Binder variants against RNA polymerase subunit sigma-24

The target is RNA polymerase subunit sigma-24 from Actinomycetes: MDTSWGENQAVDLAQRVAAGDQLALEELLALLQPRVLRICRRMLPHPADAEEAAQDALLVVATKLDQWSGRGSLLGWVGVIAANSARATYRSLRRRFAESAQTPALPEAADPRTTSVIAGSRLDLLEALEGLEKDRPTALEAFVLRDLGGLSYEEVAEQTGASLSAVKTRIRDAREYVRERLRLRLG

Starting minibinder: MTDEEIRKELLKKFRKRLRDSPPYLDDDDLHQLFLYFKLFSDDPEEFEEIEKEYPKFEKKFLEVVEKRR

Computed backbone of the complex, before any changes:
């Protein structure tokens, strides 16, 4: 995992943006884009939706970079933004599907790369995460950073301001919550 | 369904995908399958260690899953 190397590069660029270097912002967004897209693609089944969510996330990063405190992982902060954008896209899609239930649903175009082995499981995961946010938002944050964003337990602790022990508990609780929601869908 | 039955269904779908498509796994599909195996594993740290230790963990992950059938 090269998270620390990419983290240092991203932090350097963010500091140059704060100093007024406008070219550093473009460079930072280019560095972040593949990581943001990866998170969105892991969450959303269609590449077009994942690309839209990733663009929305990068816009949020660009407009709110000054809100990152300079402490904790910048890539962790960005990962949270990416996951939130994917979840917002999911909620928008879910609302539109509910509204269109009065008419036959159009077939979605199949792309072998987006028709995953467990494509339906991405939607089931997103629904489980909506429930987890409602019931245990700090557990959701830790799960997203760890299991979707790939941060170590120590990096999650730094990003969230929680002890390592609390992070492990939150991640275990989130995994149990998500597992049970997915089990009901599978069995 | 038991955790083992769920893992078997996921592996069955995975193998069907490989038969029906070119012989490579989309990286996102691999990570989704890996997440599910971690969620339904008695020892999720084993899968986390595989991912950490192997830059192309796909082969090692599949070896572990096959040994646990």
């Amino acid at each position: 995992m090269d998270t620390s190397w990419g983290e240092n590069q991203a932090v350097d660029l963010a500091q140059r943006v704060a100093a007024g270097d406008q070219l550093a912002l473009e460079e930072l967004l280019a560095l972040l884009q593949p990581r943001v897209l990866r998170i969105c693609r892991r969450m959303l089944p269609h590449p077009a939706d994942a690309e839209e969510a990733a663009q929305d996330a990068l816009l949020v990063v660009a407009t709110k970079l000054d809100q990152w405190s300079g402490r904790g992982s910048l890539l962790g902060w960005v990962g949270v933004i990416a996951a939130n954008s994917a979840r917002a896209t999911y909620r928008s899609l879910r609302r539109r599907f509910a509204e269109s239930a009065q008419t036959p649903a159009l077939p979605e175009a199949a792309d072998p790369r987006t028709t995953s082995v467990i494509a339906g499981s991405r939607l089931d995961l997103l629904e489980a995460l909506e429930g987890l946010e409602k019931d245990r938002p700090t557990a959701l944050e830790a799960f997203v950073l760890r299991d979707l964003g790939g941060l170590s337990y120590e990096e999650v602790a730094e990003q969230t301001g929680a002890s390592l022990s609390a992070v492990k508990t939150r991640i275990r609780d989130a995994r149990e919550y998500v597992r049970e929601r997915l089990r009901l869908r599978l069995g | 369904m038991t955790d083992e039955e769920i893992r078997k269904e996921l592996l069955k779908k995975f193998r069907k995908r490989l038969r029906d498509s070119p012989p490579y796994l989309d990286d996102d599909d691999l990570h989704q399958l890996f997440l599910y195996f971690k969620l339904f594993s008695d020892d999720p740290e084993e899968f986390e260690e595989i991912e950490k230790e192997y830059p192309k963990f796909e082969k090692k992950f599949l070896e572990v899953v096959e040994k646990r059938r």

Every structure and effect reported here is a computed prediction, not a measurement.

Step 1. Put simply, L39I, P55N and F61Y together make the binder stick more tightly in the prediction. On binder helix 2, L39 lies against target R175, whereas I39 meets F143 and V178 and makes a backbone hydrogen bond to R179. On helix 3, N55 now grazes the target's N-terminus and Y61 reaches target R38. Isoleucine may fit its hydrophobic neighbours better, but the pose shifts and the swaps cannot be separated here. All three carry forward.

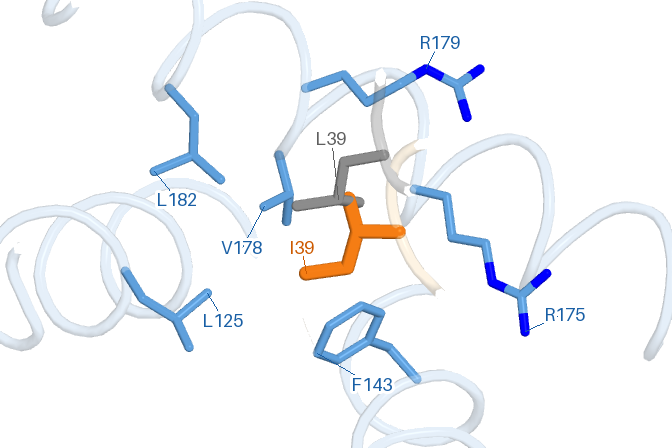
L39I, with the old side chain gray, the new one orange, and target residues including F143, R175 and V178 blue. Only one of the repeated predictions is pictured each time, with dashes for its possible hydrogen bonds; a bond that most other predictions lack is treated as absent in the text.

Step 2. What Q32L, F40H and E58D do, basically, is reduce predicted binding relative to the best design so far. In a shifted pose, L32 settles against target S121 and R122, and D58 keeps the salt bridges to target R38 and R42. H40 loses phenylalanine's contact with target L182, one plausible cost. The swaps are dropped.

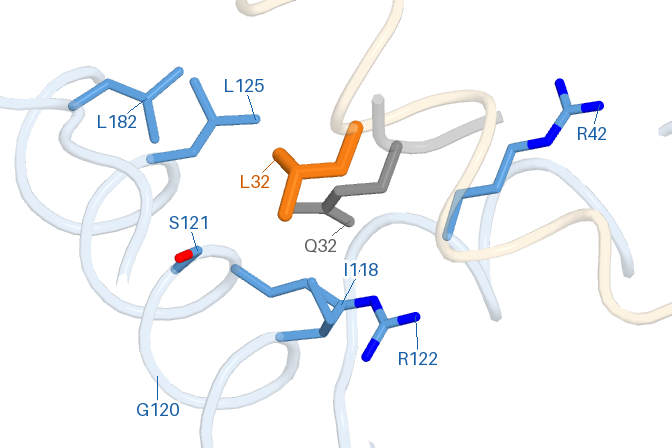
Q32L with target R42, I118, S121 and R122.

Step 3. P44E — predicted call: better. Proline has no steady partner, while glutamate forms a salt bridge with target R175 and both touches and hydrogen-bonds to target Y153. An acid seems well matched to this pairing of a positive charge and a hydroxyl. E44 stays.

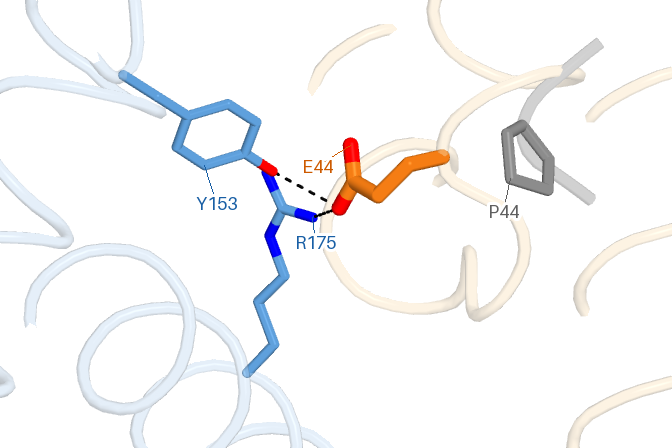
P44E with target Y153 and R175.

Step 4. Put simply, F40V loosens the modelled grip. Phenylalanine spans target R179 and L182, but valine reaches only R179, probably because it is too short to cover the leucine. F40 stays.

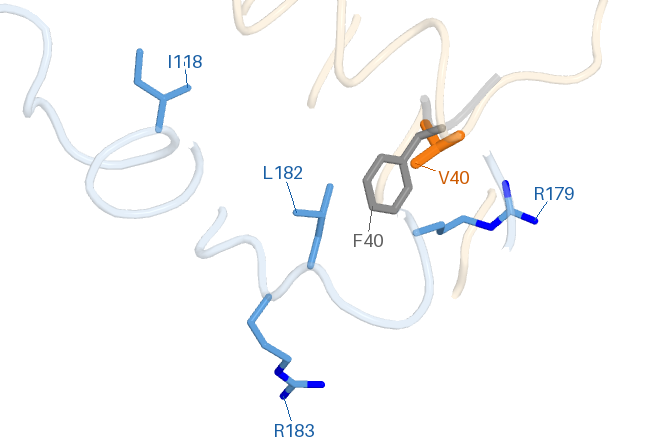
F40V with target R179, L182 and R183.

Step 5. What L35S does is reduce predicted binding. Leucine on binder helix 2 rests against target R42, D147 and L148, while serine only brushes R42. The small polar side chain likely leaves that space unfilled. L35 stays.

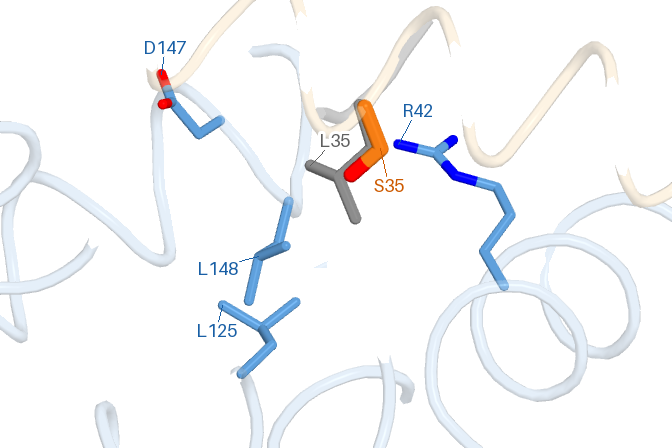
L35S with target R42, D147 and L148.

Step 6. L10F with I39V — predicted call: worse. F10 gives binder helix 1 a new contact with target L186. V39 keeps target V178 and R179 but no longer reaches F143, and binder H31 lets go of target R38. Valine's missing carbon may matter, though neither swap is isolated. Both are dropped.

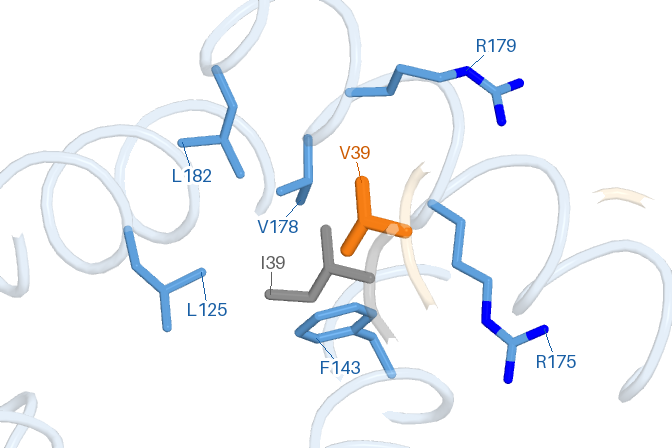
I39V with target F143, V178 and R179.

Step 7. Put simply, E44A, N55Y and E58P make the binder stick far less tightly in the prediction. A44 gives up the hydrogen bond to target Y153 and the salt bridge to R175. P58 loses the salt bridge to target R38, Y55 finds no steady partner, and the pose moves. Losing both acids is a likely cause, and proline may also distort binder helix 3. None is kept.

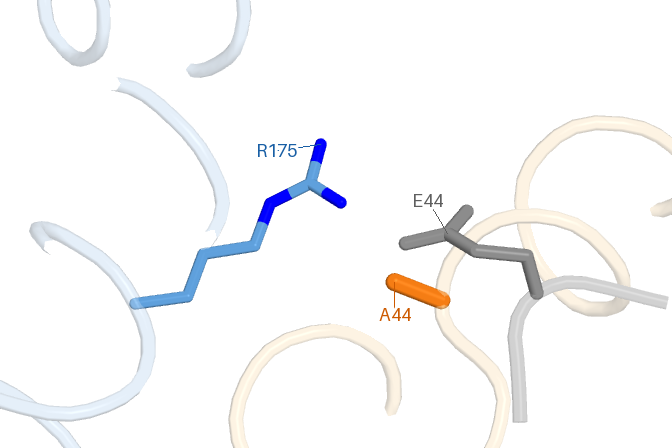
E44A with target R175, the old binder laid onto the new pose.

Step 8. What Q32E, Y36I and I39W do is lower the expected affinity. E32 forms a salt bridge with target R122, and W39 spreads onto target L125, R175 and L182 while hydrogen-bonding to D147. I36 touches target L182 and L184 but lacks tyrosine's hydrogen bond to the S121 backbone. That loss, or crowding by tryptophan, may outweigh the gains, but the contacts do not settle it. All three are dropped.

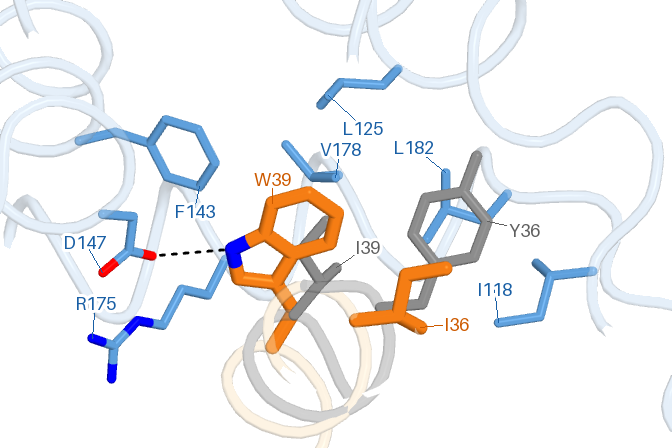
I39W and Y36I with target I118, L125, F143, D147 and L182.

Step 9. F40E — predicted call: far worse. Phenylalanine lies on target R179 and L182, but with glutamate the binder cannot be placed reliably, so there are no new contacts to read. A charge is probably costly on this partly hydrophobic surface, even beside an arginine. The swap is dropped.

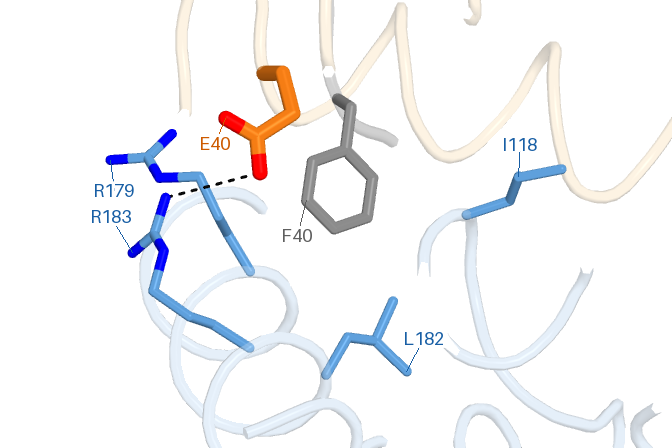
F40E with target I118, R179 and L182.

Step 10. Put simply, F40Y and F47I tighten predicted binding. Y40 keeps the ring against target R179 and L182 and extends to L184. Binder position 47 only skims the target before and after. Binder M1 and E9 also gain contact with target L186, and binder L10 with target L184. Broader coverage of these leucines may explain the gain. Both swaps join the best design so far.

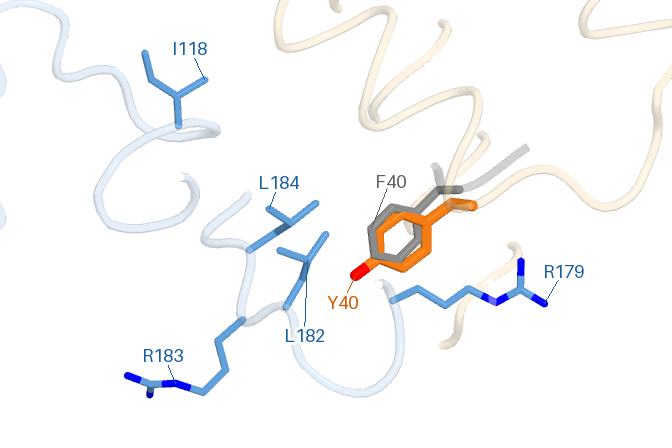
F40Y with target R179, L182 and L184.

Step 11. What E9Q and E58R do, basically, is weaken modelled binding. Q9 touches target L186 just as glutamate does. R58, however, replaces a salt bridge to target R38 with a positive charge close to R35 and R38, so repulsion is the likelier explanation. Neither swap is kept.

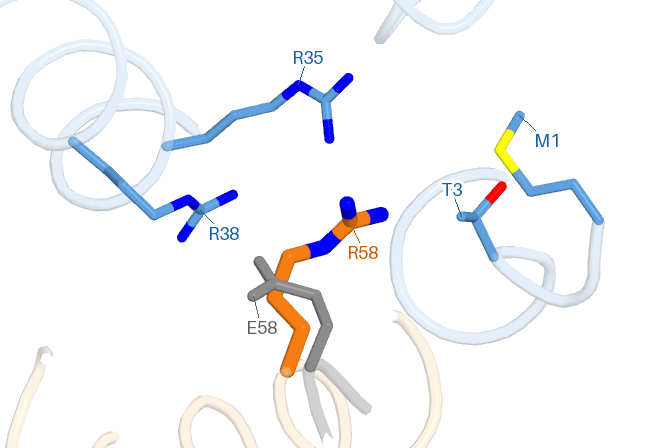
E58R with target M1, R35 and R38.

Step 12. Q32R, Y40F and N55K — predicted call: worse. Q32 hydrogen-bonds to target R122 and the R42 backbone, whereas R32 bonds to the target's G120 backbone and brings a like charge near R122. F40 loses target L184, and K55 loses asparagine's hydrogen bonds to the backbone of target M1 and D2. Any of these could contribute, and all three swaps are dropped.

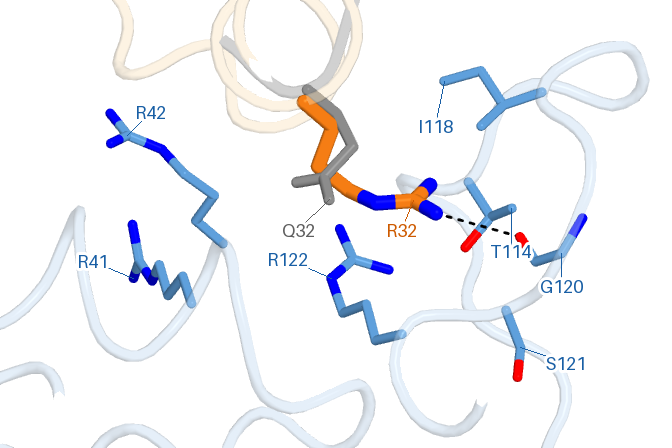
Q32R with target R42, I118, G120 and R122.

Step 13. Put simply, I39L makes the binder stick less tightly in the prediction. Leucine keeps target F143, R175 and V178 and the backbone hydrogen bond, but leans on target L182 in place of R179. The two side chains are the same size, so this lone swap suggests that isoleucine's shape matters. I39 stays.

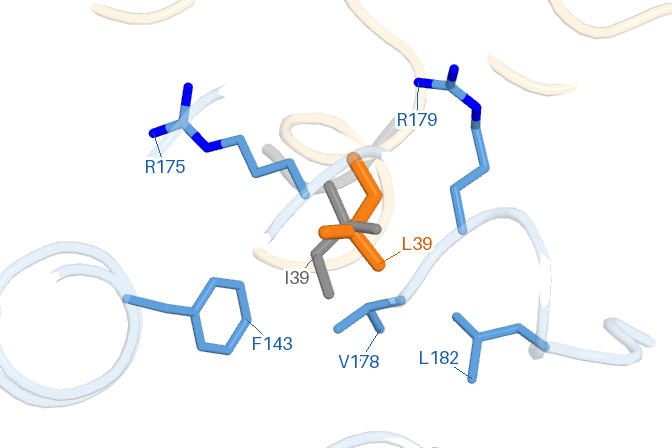
I39L with target F143, V178, R179 and L182.

Step 14. What I39W does on its own is reduce predicted binding. Tryptophan adds target L125 and L182 and a hydrogen bond to D147. Elsewhere, binder H31 loses target R38, binder D28 no longer lies against target R113, and binder K38 sits near the like charge of target R175. The bulky ring may gain local contact at the expense of how helix 2 is seated. The swap is dropped.

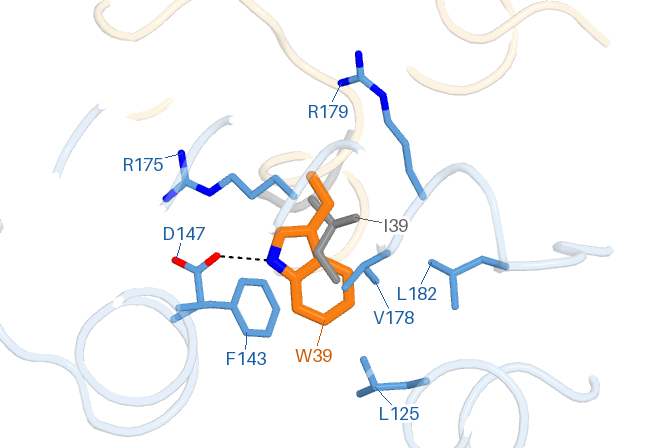
I39W with target L125, F143, D147 and R175.

Step 15. E9V, I39Y and E63V — predicted call: far worse. V9 still touches target L186, and binder position 63 has no steady contact either way. Y39 rests on target L182 in place of R179, while binder H31 loses target R38 and binder L10 loses target L184. A ring at 39 may again unsettle the fit, though the contacts do not explain so large a drop. None is kept.

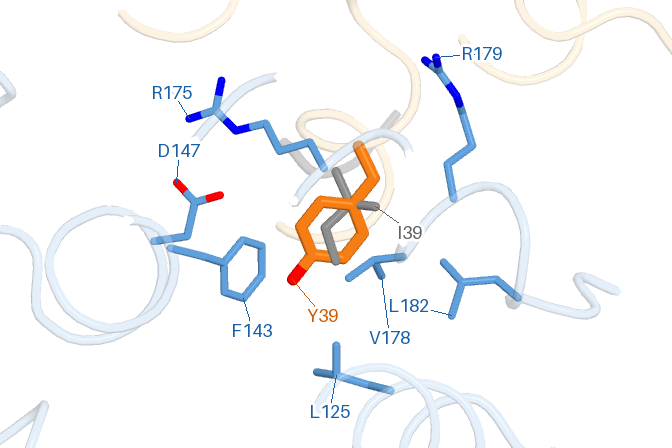
I39Y with target F143, R175, V178 and L182.

The best design overall comes from step 10 and carries L39I, F40Y, P44E, F47I, P55N and F61Y. It is predicted to bind far better than the start, and its interface is modelled with confidence.

Final sequence: MTDEEIRKELLKKFRKRLRDSPPYLDDDDLHQLFLYFKIYSDDEEEIEEIEKEYNKFEKKYLEVVEKRR

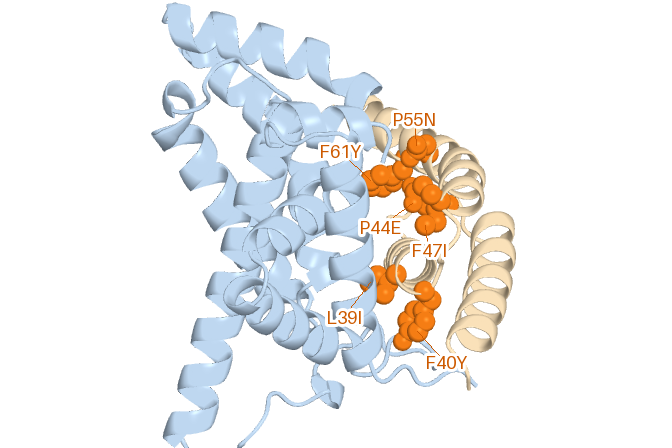
The final complex, with the target pale blue, the binder pale orange, and side chains that differ from the start as orange spheres.

Against this target, the predictions favor a closely fitted hydrophobic face on binder helix 2. Position 35 prefers leucine to serine against target D147 and L148. Position 39 prefers isoleucine against target F143 and V178: leucine and tryptophan each fare worse alone, as do combinations containing valine or tyrosine. Position 40 prefers a large aromatic ring over target R179 and L182, with tyrosine also reaching L184 in the best design.

Around that face, the predictions favor acids opposite the target's arginines, most clearly binder E44 at target R175 and Y153, and probably binder E58 at target R38. The best design also has neutral hydrogen-bonding side chains at binder Q32, Y36 and N55, though these change only alongside other swaps. The things to avoid are a small polar residue at 35, extra bulk at 39, a small or acidic residue at 40 and, more tentatively, positive charge at 32 or 58.